The target is an antibiotic biosynthesis monooxygenase family protein from Micrococcales.

Target sequence: MSVLEVAQLTIRDGNQSAFEADFANAHRYVQEAEGHLSSELRKSTDTDTNYVFLVEWQRLEDHIEVFAASPEFAAFQSVIGPHLAGEPSVEHYEKI

Starting minibinder: MRKRFRRNLRKQIRFLKRQAKKASGDDKRFLRQVIRILKRILKNSFNHSTYFFGYYLKLLEFMAARYKNGKIRRIVSKILRRLRKLR

All structures and outcomes described here were computed, and none was measured.

## Step 1: R66V

R66V was predicted to weaken binding greatly. In the starting design, Arg66 on the binder's third helix lay against the target's Leu60 and formed a salt bridge with Glu61. Valine has neither the reach nor the charge for that, which may explain why the variant could not be placed reliably on the target. The starting design remained the running best.

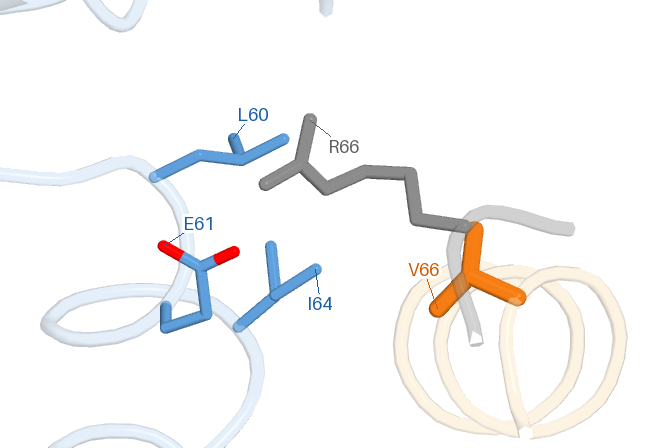
R66V near the target's Leu60, Glu61 and Ile64, with the old side chain in gray, the new one in orange and target residues in blue. Each close-up shows one of several predicted models, with close polar atoms joined by dashes; only those that persist from model to model count as bonds in the text.

## Step 2: I37L and R66E

With I37L and R66E, the design scored far below the running best. Ile37, on the binder's second helix, had rested against the target's Ala68 and Ala69. Leucine kept the hydrophobic character, whereas glutamate at 66 would face the like charge of the target's Glu61. The binding mode became too uncertain to read, and the two effects could not be separated. Both changes were dropped.

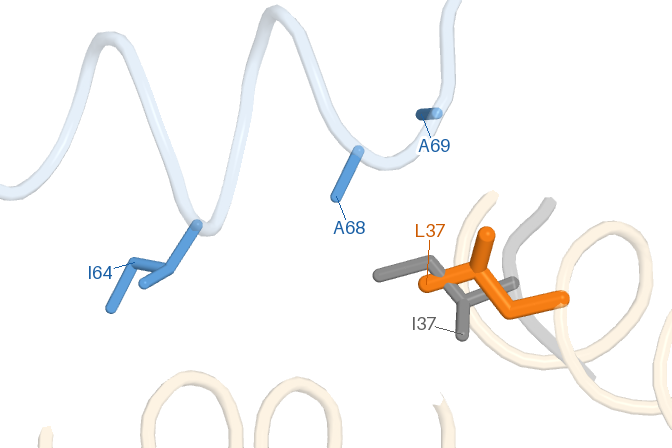
I37L beside the target's Ile64, Ala68 and Ala69.

## Step 3: Y51K and M63R

The modelled interaction got weaker with Y51K and M63R. Both sites lie on the binder's third helix, where Tyr51 had only grazed the target's Glu87 and Met63 had leaned on Ile64 and Glu65. Positive charges might seem suited to those glutamates, but no dependable arrangement of the complex emerged to show what either did. Neither was kept.

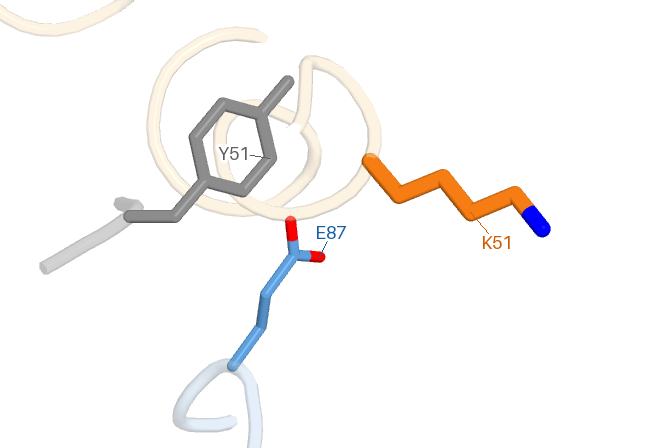
Y51K near the target's Glu87, with the variant laid onto the earlier design's pose.

## Step 4: Y51V

Y51V was predicted to strengthen binding. Where the binder's tyrosine had merely brushed the target's Glu87, valine settled against Gly81, Leu84 and Gly86, at the end of a target helix and the loop beyond it. Glycines leave the backbone exposed, and a compact side chain probably fitted that surface better than a large ring. This became the running best.

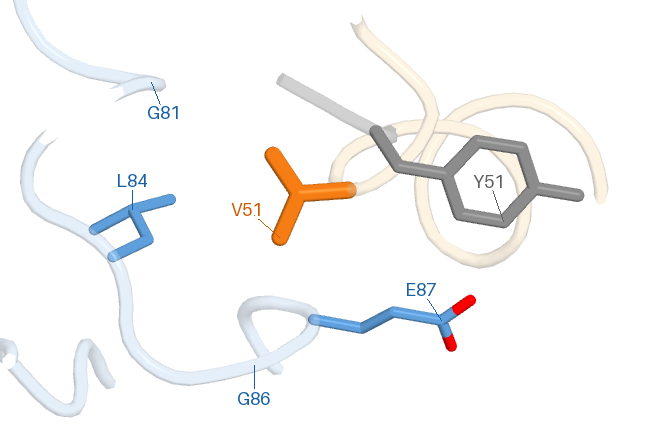
Y51V among the target's Gly81, Leu84, Gly86 and Glu87.

## Step 5: Q33T

The modelled interface improved with Q33T. On the binder's second helix, glutamine had made glancing contact with the target's Glu65, Val66 and Ala69, and threonine stayed in light contact with Glu65 and Ala69. A shorter, less flexible side chain may be easier to accommodate there, but the contacts hardly explain the gain. Thr33 was carried forward.

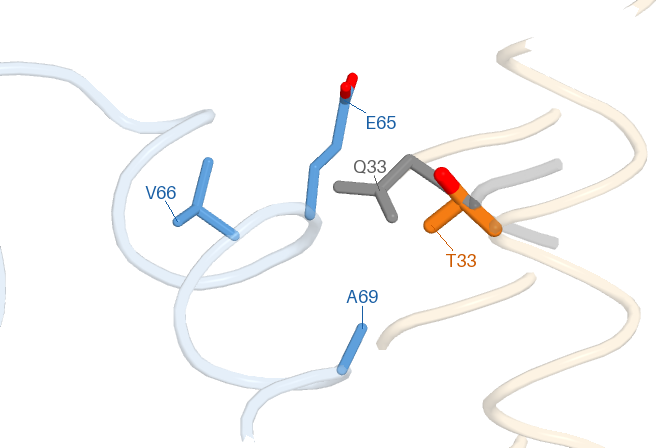
Q33T opposite the target's Glu65, Val66 and Ala69.

## Step 6: V51K and R87H

Together, V51K and R87H were predicted to weaken binding. The binder's Lys51 lay along the target's Leu84, Ala85 and Gly86 and hydrogen-bonded to the Leu84 backbone, but brought its positive charge close to the target's Arg12. At the binder's C-terminus, histidine gave up the salt bridge that Arg87 had made with the target's Glu87. Repulsion, the lost bridge or both could have been responsible, and the pair was discarded.

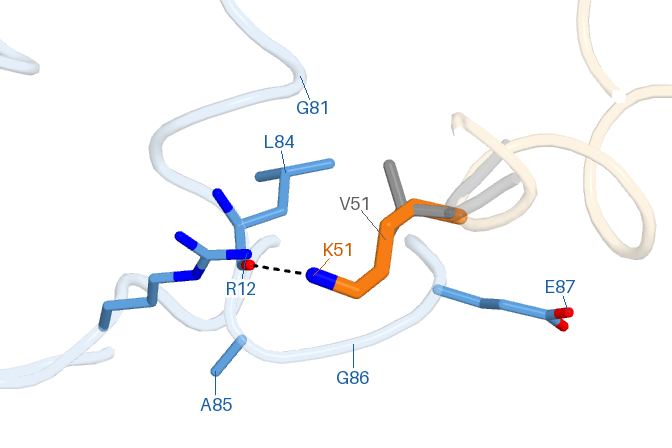
V51K with the target's Arg12, Gly81, Leu84, Ala85, Gly86 and Glu87.

## Step 7: Y56A

Y56A made the modelled interaction much weaker. Tyr56, on the binder's third helix, had contacted the target's Phe73 and Gln77 and hydrogen-bonded to the latter, while alanine retained only the Phe73 contact.

The effect spread through the binder. Asn44 lost its own hydrogen bond to the target's Gln77, Arg36 left Ala69, and Phe52 shifted from Phe73 toward Ser78, gaining a backbone hydrogen bond to Gln77. The tyrosine thus seemed to hold its neighbours in position as well as making contacts itself. It was retained.

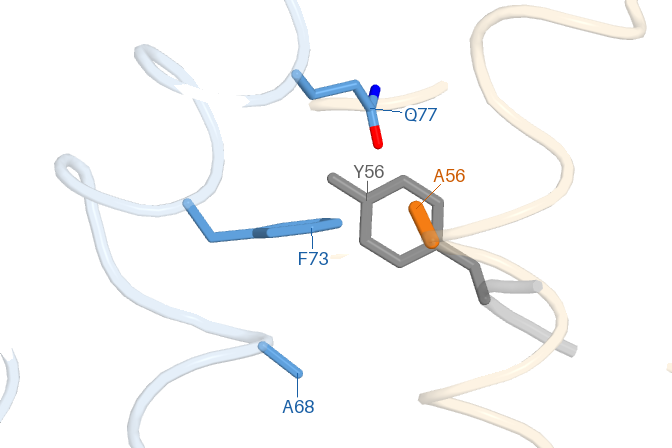
Y56A facing the target's Ala68, Phe73 and Gln77.

## Step 8: S49Q and F62I

The design carrying S49Q and F62I was predicted to bind more tightly. In the loop before the binder's third helix, Gln49 skimmed the target's Gln77 and Ser78, where serine had reached only Gln77. On the helix itself, Ile62 kept the phenylalanine's contact with the target's Ile64 but not with His92.

The binder's Leu59 also met the target's Ile64, while Tyr55 drew away from Pro88. A smaller aliphatic residue may have let the helix nestle around Ile64, although neither change can be credited alone. Both entered the running best.

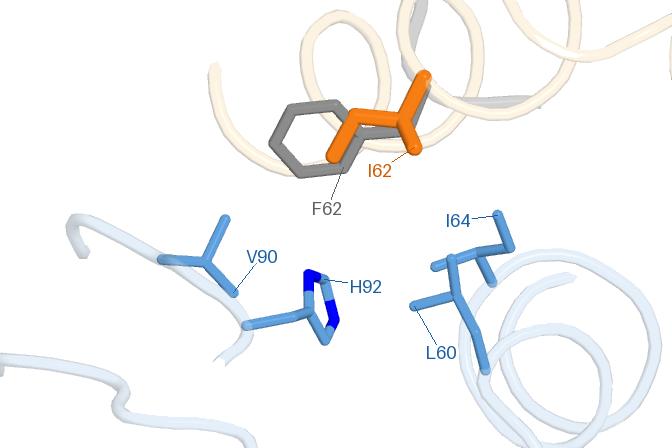
F62I near the target's Leu60, Ile64, Val90 and His92.

## Step 9: F53A

F53A left predicted binding essentially unchanged. The ring, on the binder's third helix, had only just reached the target's Glu87, and alanine made no lasting contact. Elsewhere, the binder's Tyr55 gained a backbone hydrogen bond to Glu87 and Thr33 slipped off the target's Glu65. The ring appeared to contribute little, and the running best stood.

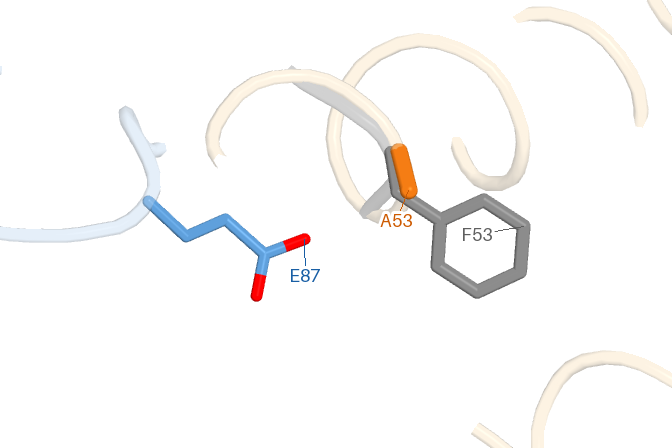
F53A beside the target's Glu87.

## Step 10: R40A and M63R

The modelled interface deteriorated with R40A and M63R. From the binder's second helix, Arg40 had hydrogen-bonded to the backbone of the target's Ala68, Ala69 and Ser70 and rested on Ala74. Arginine is well suited to the free carbonyls at the end of a helix, and alanine lost all of these contacts.

The binder's Arg63 kept the methionine's contacts with the target's Ile64 and Glu65 and added a salt bridge to Glu65. Losing Arg40 looked the likelier cause, though it was not tested alone. Neither change was adopted.

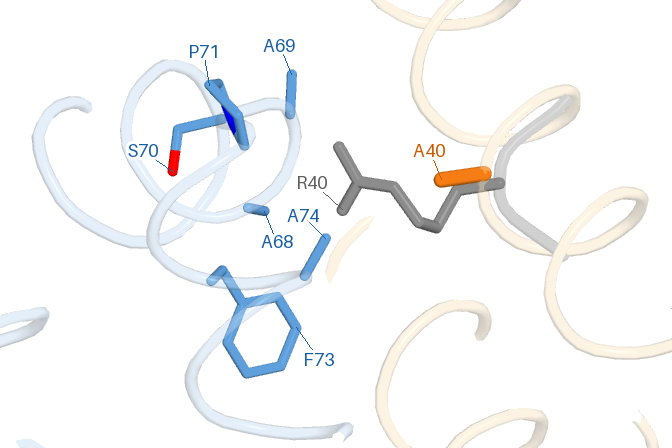
R40A with the target's Ala68, Ala69, Ser70, Pro71, Phe73 and Ala74.

## Step 11: R66V

R66V, now made on the current running best, scored below it. This time the complex could be interpreted: the binder's valine fell short of the target, losing both the Leu60 contact and the Glu61 salt bridge. That supported the inference that the site needs a long, positive side chain, and Arg66 stayed.

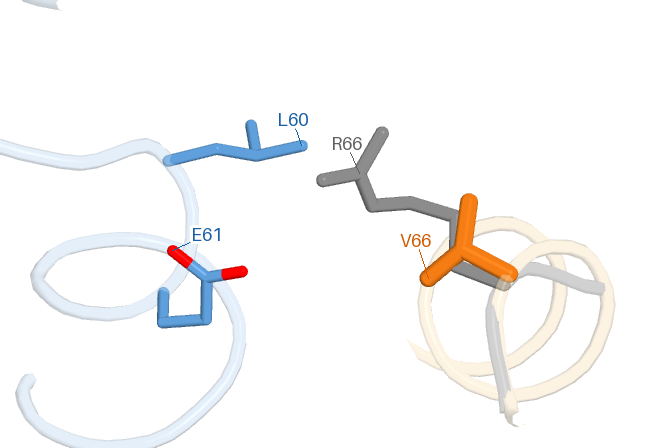
R66V opposite the target's Leu60 and Glu61.

## Step 12: F5L and H48G

F5L and H48G made no appreciable difference to the modelled interaction. Position 5 lies in the binder's first helix and position 48 in the loop after its second. Neither engaged the target consistently before or after, which probably explains the indifference. The pair was not carried forward.

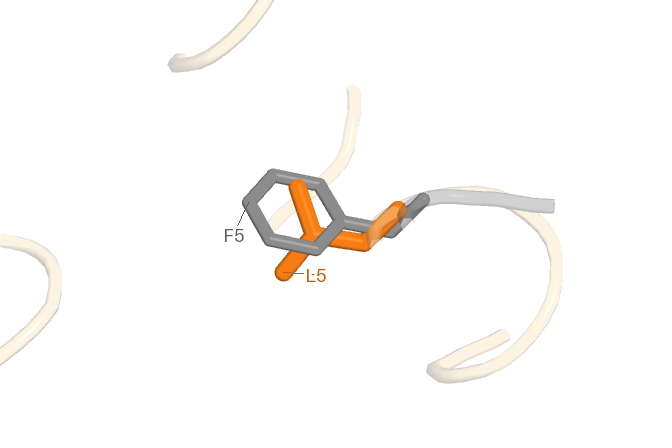
F5L, with no target residue close enough to be drawn.

## Step 13: K71R

With K71R, the design scored level with the running best. The change preserved a positive charge on the binder's fourth helix, where neither side chain held any contact with the target. Lys71 remained.

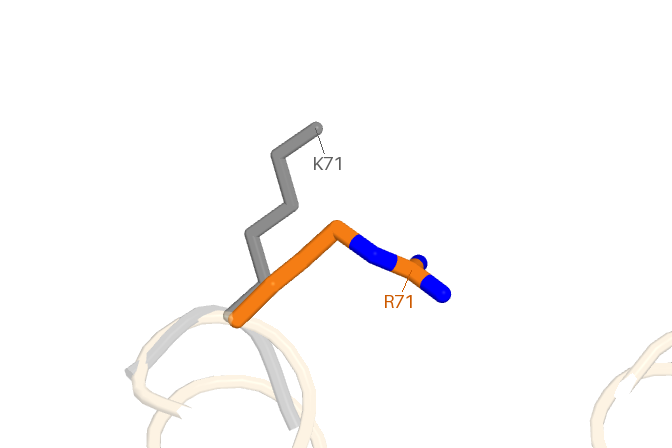
K71R, with no target residue near enough to show.

## Step 14: Y55V and M63R

The combination of Y55V and M63R was predicted to bind far more weakly. Tyr55, on the binder's third helix, had hydrogen-bonded to the target's Glu5 and His63 while its ring lay against Phe73 and Val90. Valine touched Pro88 and Val90 but could make neither hydrogen bond.

The binder's Arg63 contacted the target's Glu65 but no longer Ile64, and Thr33, Arg36 and Ile37 lost contacts along the same target helix. Removing a well-anchored tyrosine plausibly unsettled the interface, but Arg63 may have shared the responsibility. Both were rejected.

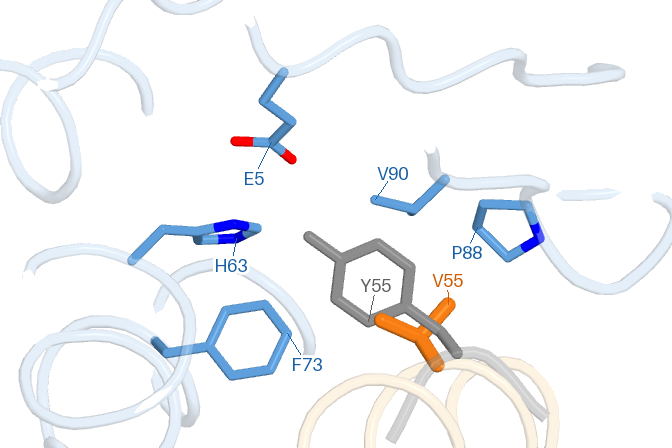
Y55V among the target's Glu5, His63, Phe73, Pro88 and Val90.

## Step 15: F53Y

Predicted binding held steady with F53Y. Like the binder's phenylalanine, tyrosine only grazed the target's Glu87, and its hydroxyl found no partner on the target. Together with the alanine result, this suggested a tolerant position. Phe53 was left in place.

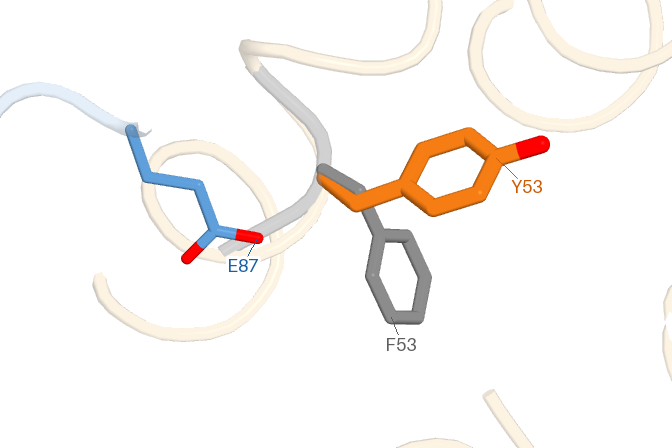
F53Y next to the target's Glu87.

## Step 16: V51S

V51S scored about the same as the running best. The binder's serine kept the contact with the target's Leu84, lost that with Gly86, and hydrogen-bonded to the backbone of Gly81. The new bond may have offset the reduced packing, suggesting that small size mattered more here than hydrophobicity. Val51 was retained.

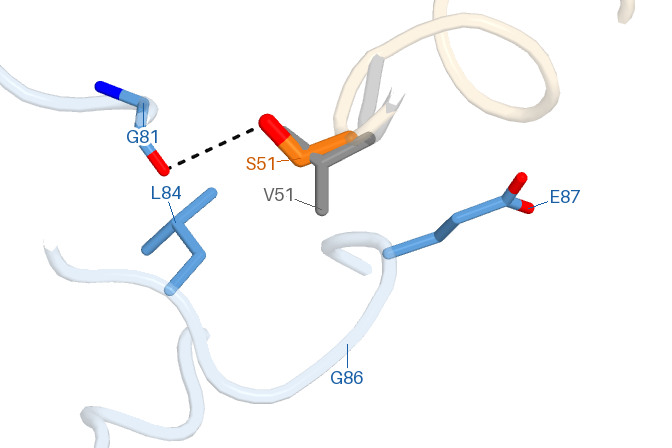
V51S with the target's Gly81, Leu84, Gly86 and Glu87.

## Step 17: Q49E

The modelled interface neither improved nor deteriorated with Q49E. In the binder's loop, glutamate skimmed the target's Gln77 and Ser78 just as glutamine had, so charge seemed to matter little at this edge. The change was not kept.

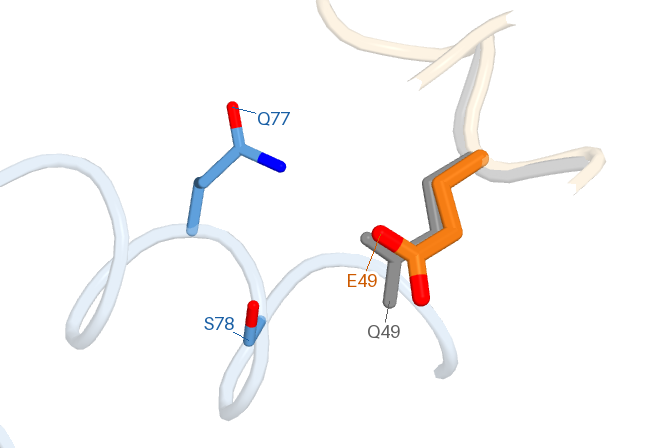
Q49E near the target's Gln77 and Ser78.

## What the target wants from a binder

The best design overall came from step 8 and carried Q33T, S49Q, Y51V and F62I. It was predicted to bind far more tightly than the starting design, with a confidently modelled interface.

Final sequence: MRKRFRRNLRKQIRFLKRQAKKASGDDKRFLRTVIRILKRILKNSFNHQTVFFGYYLKLLEIMAARYKNGKIRRIVSKILRRLRKLR

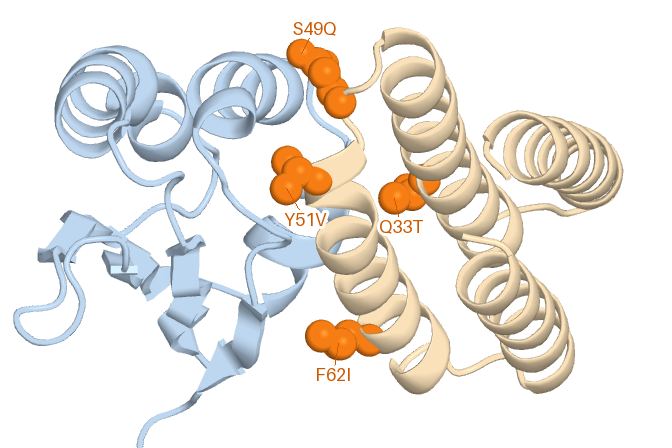
The whole final complex, with the target in pale blue, the binder in pale orange and the side chains that differ from the start as orange spheres.

The predictions favor an aromatic core on the binder's third helix. Tyr56 joins a ring contact with the target's Phe73 to a hydrogen bond with Gln77, and had the clearest individual support. Tyr55 reaches the target's Glu5 and His63, while Phe52, never varied, covers Phe73, Ile80, Leu84 and Pro88. Further along, the binder's Leu59, Ile62 and Met63 provide nonpolar side chains around the target's Ile64.

Around this core, the models favor long, positive side chains with definite partners: the binder's Arg66 for the target's Glu61 and, on evidence from paired changes only, Arg40 for the backbone of Ala68 to Ser70 and Arg87 for Glu87. They prefer a small residue, valine or serine, at binder position 51, and threonine over glutamine at 33. Positions 49 and 53 tolerated the alternatives tried, as did 5, 48 and 71 away from the interface.

The predictions argue against shrinking either core tyrosine, removing those arginines, or putting a large residue at 51, where lysine approached the target's Arg12. Arginine at 63 also merits caution: it was never tested alone, but every design containing it scored below the running best, even when it formed a new salt bridge.